A minibinder against a Brevundimonas barstar family protein

The starting design is a helical minibinder of 64 residues that sets the beginning of its second helix against a helix and adjoining loops of its target, a barstar family protein from Brevundimonas. Every structure and every effect on binding described here is computed rather than measured.

Target sequence: MEIVLDGREWQTEAEFIEAVLAGVDAPPWHGRNYNALRDSFVTGSINGIEAPYDFTIRMPLDPSPEVADAVRYFVARISDWREEGAPLSVRLD

Starting binder sequence: SNFIDRLLAYLRKQGLHASAKKIAEKLEKEGIEEKEEVKKVVEKFFKNVGYSEEEIKEILANVD

Modelled complex:
């Protein structure tokens, strides 16, 4: 499923991570760490929208270093999990 | 079962709720309660998800 993340107003990593969780309809108790993201994206069965996920990220026009780094880290993690066989992709729009 | 309870509590504490749910379901469905059999189920489960041997050993070490 295509998951569009509109980052026009992101100013922090936390705002990005909350957008990711909202995009997959994660439960409110979902952890805010990458172990939890791997668990819900790859193992699955707890988010309201289940994998496959095809993320499209719309970056802010002039992202802060914090947001830029957060998105880059996320892209790298999705790439790693995809190499492990997970049905995940991400692109910057 | 005391081991199973500790395992599931640890996984949930680490944020691994999806894994805890699926492991609990598999152990119940197959009637697996013995500690060494539970460890084998956990090892196979996380290996199939893509966890490294080192990651799996750390999980089991924190429960055992």
């Amino acid at each position: 499923m295509e998951i569009v993340l509109d980052g026009r107003e992101w100013q922090t990593e936390a705002e990005f991570i909350e957008a990711v969780l909202a995009g997959v309809d994660a439960p409110p108790w979902h952890g805010r760490n990458y172990n939890a993201l791997r668990d819900s994206f790859v193992t699955g069965s707890i988010n309201g929208i289940e994998a496959p996920y095809d993320f499209t990220i719309r970056m802010p026009l002039d992202p802060s270093p914090e947001v830029a780094d957060a998105v880059r880290y996320f892209v790298a993690r999705i790439s790693d999990w995809r190499e492990e066989g997970a049905p995940l992709s991400v692109r910057l729009d | 079962s005391n081991f199973i309870d500790r395992l599931l509590a640890y996984l949930r504490k680490q944020g691994l709720h999806a894994s805890a749910k699926k492991i609990a379901e598999k152990l119940e469905k197959e009637g697996i309660e013995e500690k060494e059999e539970v460890k084998k189920v956990v090892e196979k489960f996380f290996k199939n998800v893509g966890y490294s041997e080192e990651e799996i050993k750390e999980i089991l070490a924190n429960v055992d």

The interface centres on target D39, which accepts hydrogen bonds from the backbone of binder H17, A18 and S19. Nearby, binder H17 rests on target W29, and binder K22 reaches target T43 and S45. Binder F45 and V49 cover target T43 and V42 respectively, while binder G50, Y51 and E55 gather around target R38. Each candidate mutates the parent sequence, meaning the best binder design so far.

The first candidate is Q14->E, in helix 1, where the glutamine only grazes target N33 and N35. This variant is predicted to be affinity-enhancing and becomes the parent sequence. The glutamate brushes the same asparagines and target A36. Since the shape hardly changes, the added charge may be responsible, though these faint contacts do not show how.

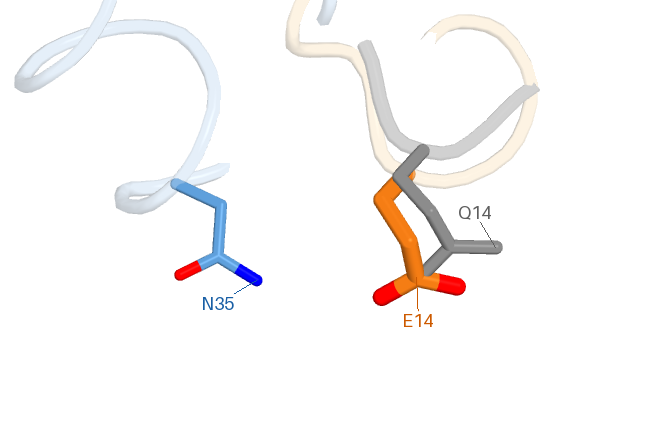
Q14->E near target N35, with the old side chain gray, the new one orange and the target's residues blue. These views use one predicted model apiece and draw its polar contacts as dashes; the description keeps to bonds found in a majority of the models.

A18->N alters an alanine in helix 2 that bonds to target D39 through its backbone and nestles against target D39, T43 and I46. Built from the parent sequence, it is modelled as much the weaker binder and is dropped. No reliable bound arrangement emerges, which suggests that a larger side chain is hard to fit in this snug site.

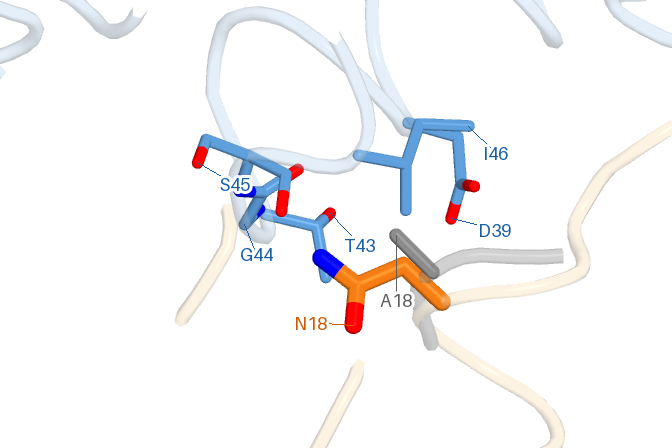
A18->N among target D39, T43, G44, S45 and I46.

V49->H replaces a helix 3 valine that leans on target V42. Think of it as a neutral mutation for predicted binding, leaving the parent sequence unchanged. The histidine leans on target T43 instead, apparently trading one contact for another of similar worth.

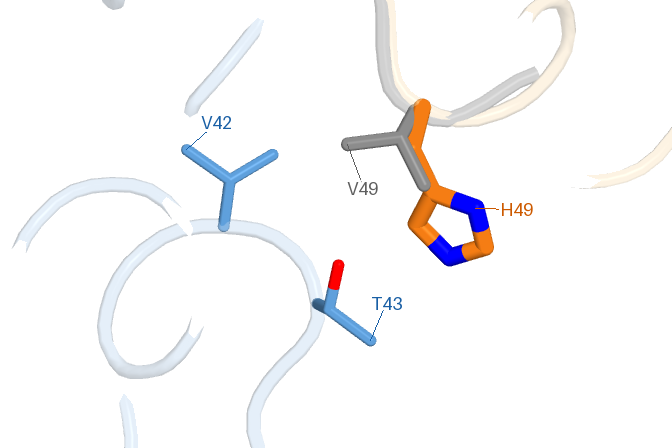
V49->H beside target V42 and T43.

V49->W + Y51->N + E55->Q changes that same valine, the loop tyrosine lying against target R38, and the helix 4 glutamate that forms a salt bridge with that arginine. The combination is computed to be strongly affinity-lowering and is set aside. It has no dependable placement on the target. Removing two partners of the arginine is a plausible cause, but the bulky tryptophan may contribute.

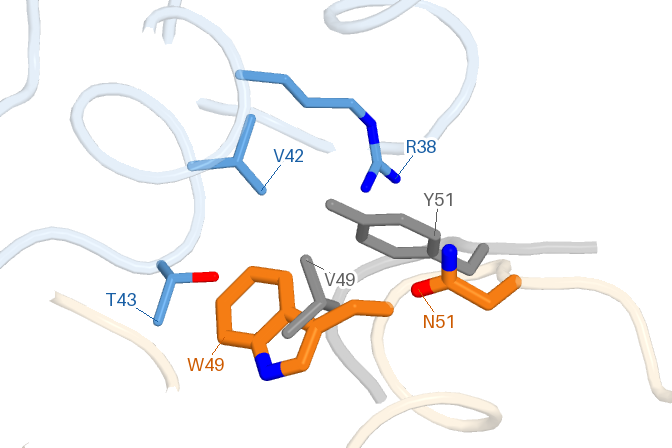
V49->W and Y51->N with target R38, V42 and T43.

The next candidate is G15->M + S19->K + G50->H. Binder G15 skims target A36 and D39, binder S19 hydrogen-bonds to target D39 and T43, and the backbone of binder G50 bonds to target R38. Beside the parent sequence, which stays, this is predicted to be a far weaker binder. No credible complex forms in the model. Lysine cannot reproduce serine's short hydroxyl bonds, and both loops may need glycine's flexibility, but these effects cannot be separated.

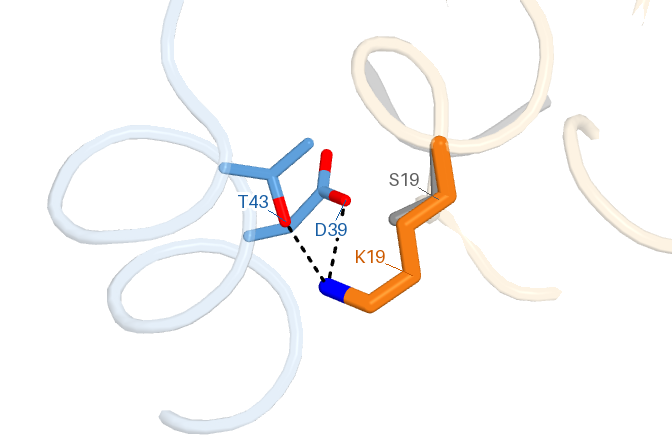
S19->K facing target D39 and T43.

L16->V shortens the loop residue just before helix 2, which sits against target N35 and D39. It amounts to an upgrade in predicted binding and is carried forward. The valine keeps the contact with target D39, and binder E14 gains a hydrogen bond to target N35. Meanwhile binder A18 eases away from target D39 and I46, and binder F45 from target T43. The smaller side chain may let the binder settle into a position that favors the new bond.

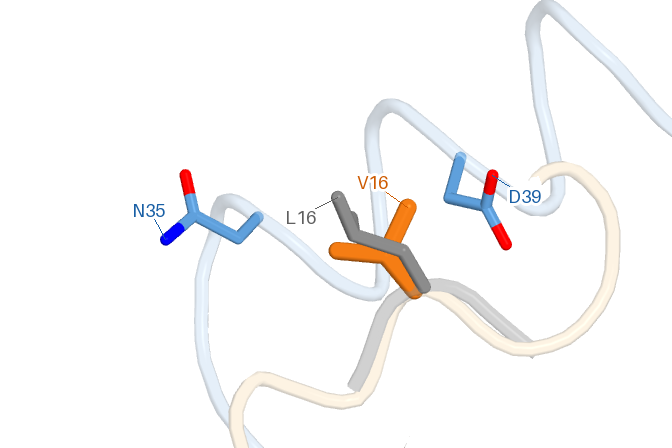
L16->V next to target N35 and D39.

V63->L lies in helix 4, where the valine makes no lasting contact with the target. The variant is predicted to be sharply affinity-lowering and is discarded. Leucine makes no lasting contact either, so the interface does not explain the loss. A disturbance of the binder's own packing is one possibility.

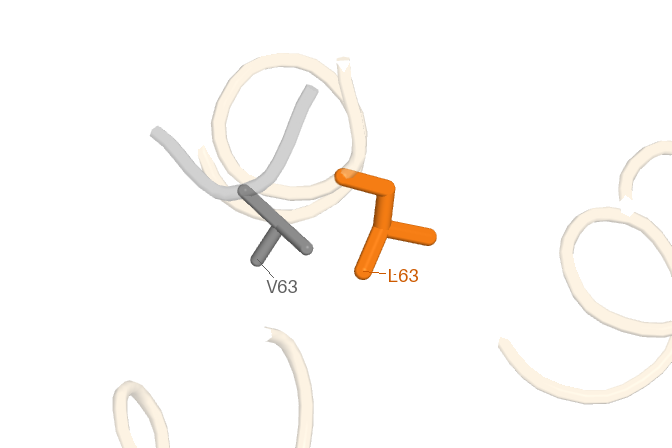
V63->L, with the old binder laid onto the new pose and no target residue close enough to draw.

E14->R + A18->V + G50->I changes three hydrogen-bonding residues, whose target partners are N35, D39 and R38 respectively; the alanine also touches target T43. This candidate is expected to bind much more weakly than the parent sequence and goes no further. Its position on the target is unresolved. Charge reversal, crowding beside the central aspartate and a stiffer loop could each play a part.

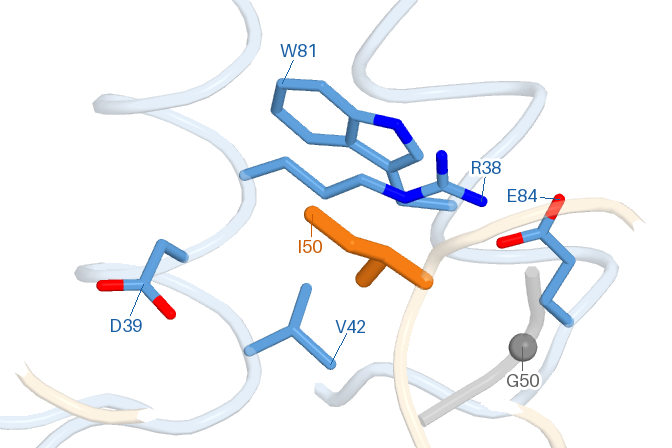
G50->I, with the variant laid onto the earlier design's pose, near target R38, D39, V42, W81 and E84.

G15->N + S19->A + F45->Y involves the glycine near target A36 and D39, the serine bonded to target D39 and T43, and a phenylalanine that now only brushes target T43. Think of it as a large downgrade to modelled binding, and the parent sequence stands. No trustworthy binding mode appears. Loss of the serine hydroxyl is a reasonable suspect, although it is not tested alone.

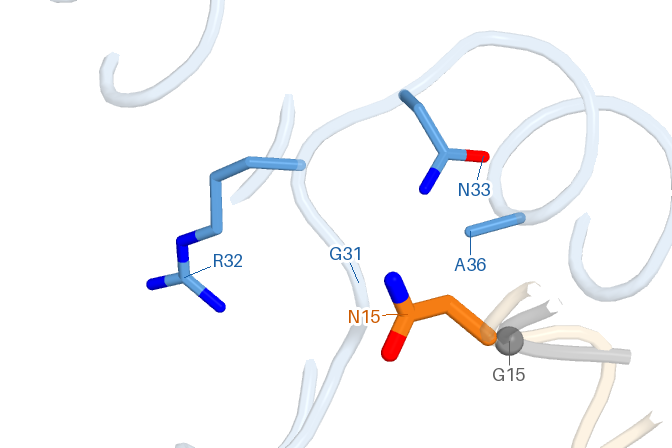
G15->N near target G31, R32, N33 and A36.

A18->R puts a long, charged side chain where alanine bonds to target D39 and touches target T43. The mutation is computed to be severely affinity-lowering and is not kept. The model finds no convincing complex. Arginine could in principle pair with the aspartate, but its bulk probably disrupts the close approach of the backbone.

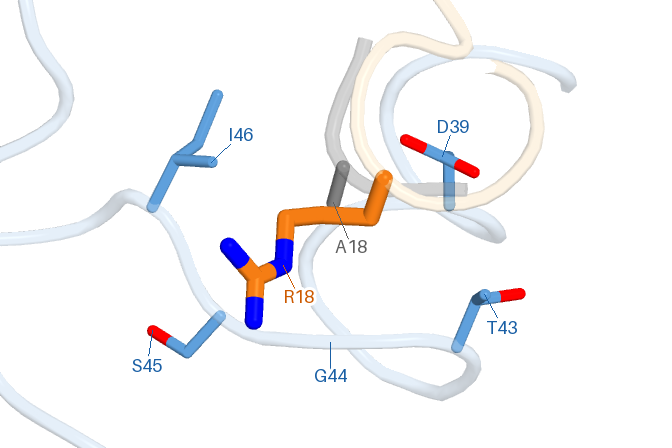
A18->R among target D39, T43, G44, S45 and I46.

F45->L removes a helix 3 aromatic ring that makes only glancing contact with target T43. The result is predicted to be a far weaker binder than the parent sequence, which is retained. Leucine has no persistent target contact. So small a change at the interface hardly accounts for the loss, and the ring may instead support the binder's helices.

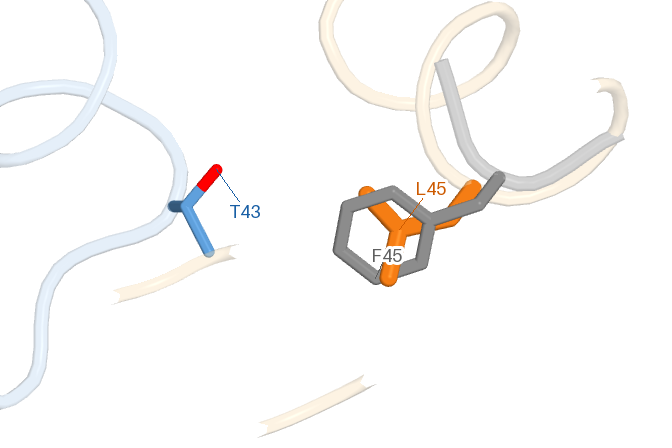
F45->L beside target T43.

G15->N + A18->Q + Y51->F alters the glycine skirting target A36 and D39, the alanine held against target D39 and T43, and the tyrosine on target R38. It counts as a steep downgrade in predicted binding and is abandoned. The binder cannot be placed with confidence. Enlarging the alanine may be enough, judging by the single mutations there, so the value of the tyrosine hydroxyl remains unknown.

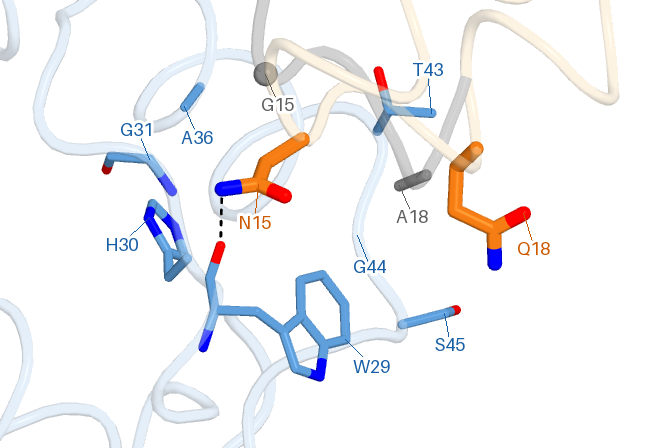
A18->Q and G15->N with target residues including W29, A36, T43 and S45.

A18->N + V49->Q + E55->Y changes that alanine again, along with the valine on target V42 and the glutamate paired with target R38. This variant is predicted to be affinity-lowering and is passed over, though it does yield a defined complex. Binder N18 adds hydrogen bonds to target D39, binder Q49 bonds to target R38 and T43, and binder Y55 rests on target N35. Binder Y51 also gains bonds to the target backbone.

Against this, the salt bridge disappears, as do the hydrogen bonds from binder E14 to target N35 and from binder S19 and K22 to target T43. Asparagine can thus fit at binder position 18 in this company, but seemingly in a rearranged interface whose new bonds do not repay those lost.

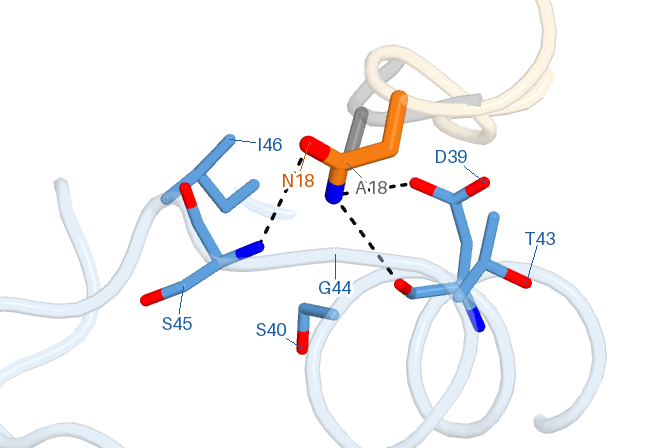
A18->N surrounded by target D39, S40, T43, G44, S45 and I46.

K13->E + V49->K + N62->Q combines two positions lacking stable target contacts with the valine on target V42. Built from the parent sequence, it is modelled as the stronger binder and takes its place. Binder K49 spans target V42 and T43, while binder E13 and Q62 remain uninvolved. The hydrogen bonds from binder K22 to target T43 and binder G50 to target R38 lapse, and binder E55 nears the like charge of target E84. Broader packing by lysine's long hydrocarbon stem may outweigh these costs, but no single mutation can be credited.

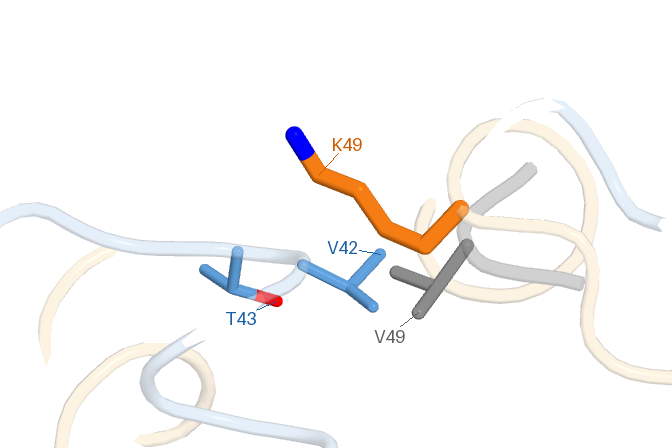
V49->K alongside target V42 and T43.

R12->Y + V16->L + K49->H changes a helix 1 arginine with no regular target partner, the valine now touching both target N35 and D39, and the lysine on target V42 and T43. Think of it as a downgrade to expected binding, so it is not adopted. Leucine and histidine keep their predecessors' partners, and binder K22 and F45 recover their bond and packing, respectively, with target T43. However, binder E14 loses its bond to target N35. This mirrors L16->V and points to the leucine, without proving it responsible.

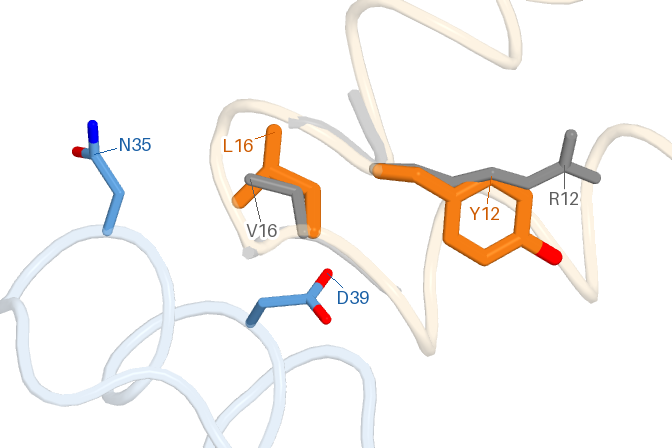
V16->L and R12->Y with target N35 and D39.

Y51->M exchanges the ring lying against target R38 for a flexible chain. The variant is predicted to be strongly affinity-lowering, and the tyrosine stays. No well-defined complex results, plausibly because a flat aromatic face supports an arginine in a way that methionine cannot.

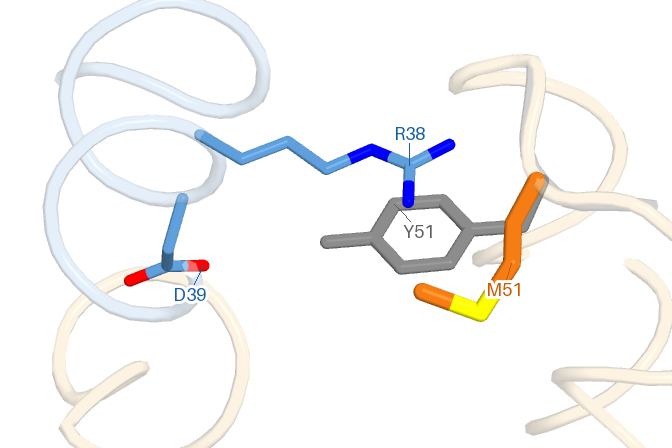
Y51->M, with the variant laid onto the earlier design's pose, near target R38 and D39.

The best design overall carries K13->E + Q14->E + L16->V + V49->K + N62->Q. It is predicted to bind far better than the starting design, and its interface is modelled with confidence.

Final binder sequence: SNFIDRLLAYLREEGVHASAKKIAEKLEKEGIEEKEEVKKVVEKFFKNKGYSEEEIKEILAQVD

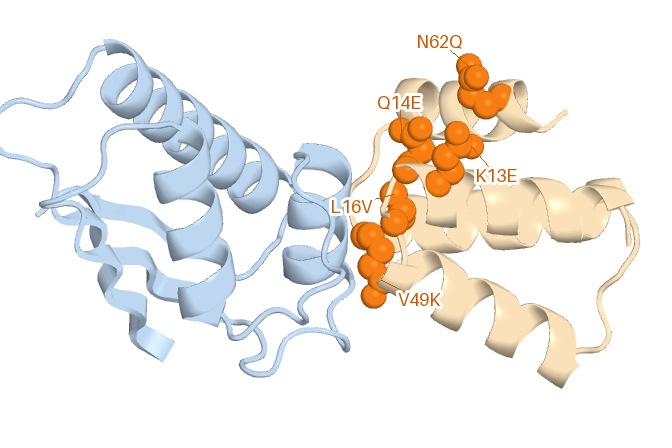
The whole final complex, with the target pale blue, the binder pale orange and the side chains that differ from the start as orange spheres.

The predictions favor a binder that offers target D39 the backbone of H17, A18 and S19, where the start of a helix leaves amide groups free to bind a carboxylate. They favor a small alanine at binder position 18, and the best design keeps the hydroxyl of S19, with binder H17 on target W29 and binder K22 at target T43 and S45. Glutamate at binder position 14 and a compact valine at 16 suit the region around target N35. Target R38 is best served by binder Y51, accompanied by E55, although that salt bridge is never tested alone. Binder position 49 is more tolerant, accepting valine, histidine or lysine against target V42 or T43.

The predictions argue against enlarging binder A18 or removing the rings of binder Y51 and F45, and less directly against replacing binder G15, S19 or G50. They also counsel care away from the interface, where even V63->L is costly, and they give no reason to assume that new hydrogen bonds will make up for established ones.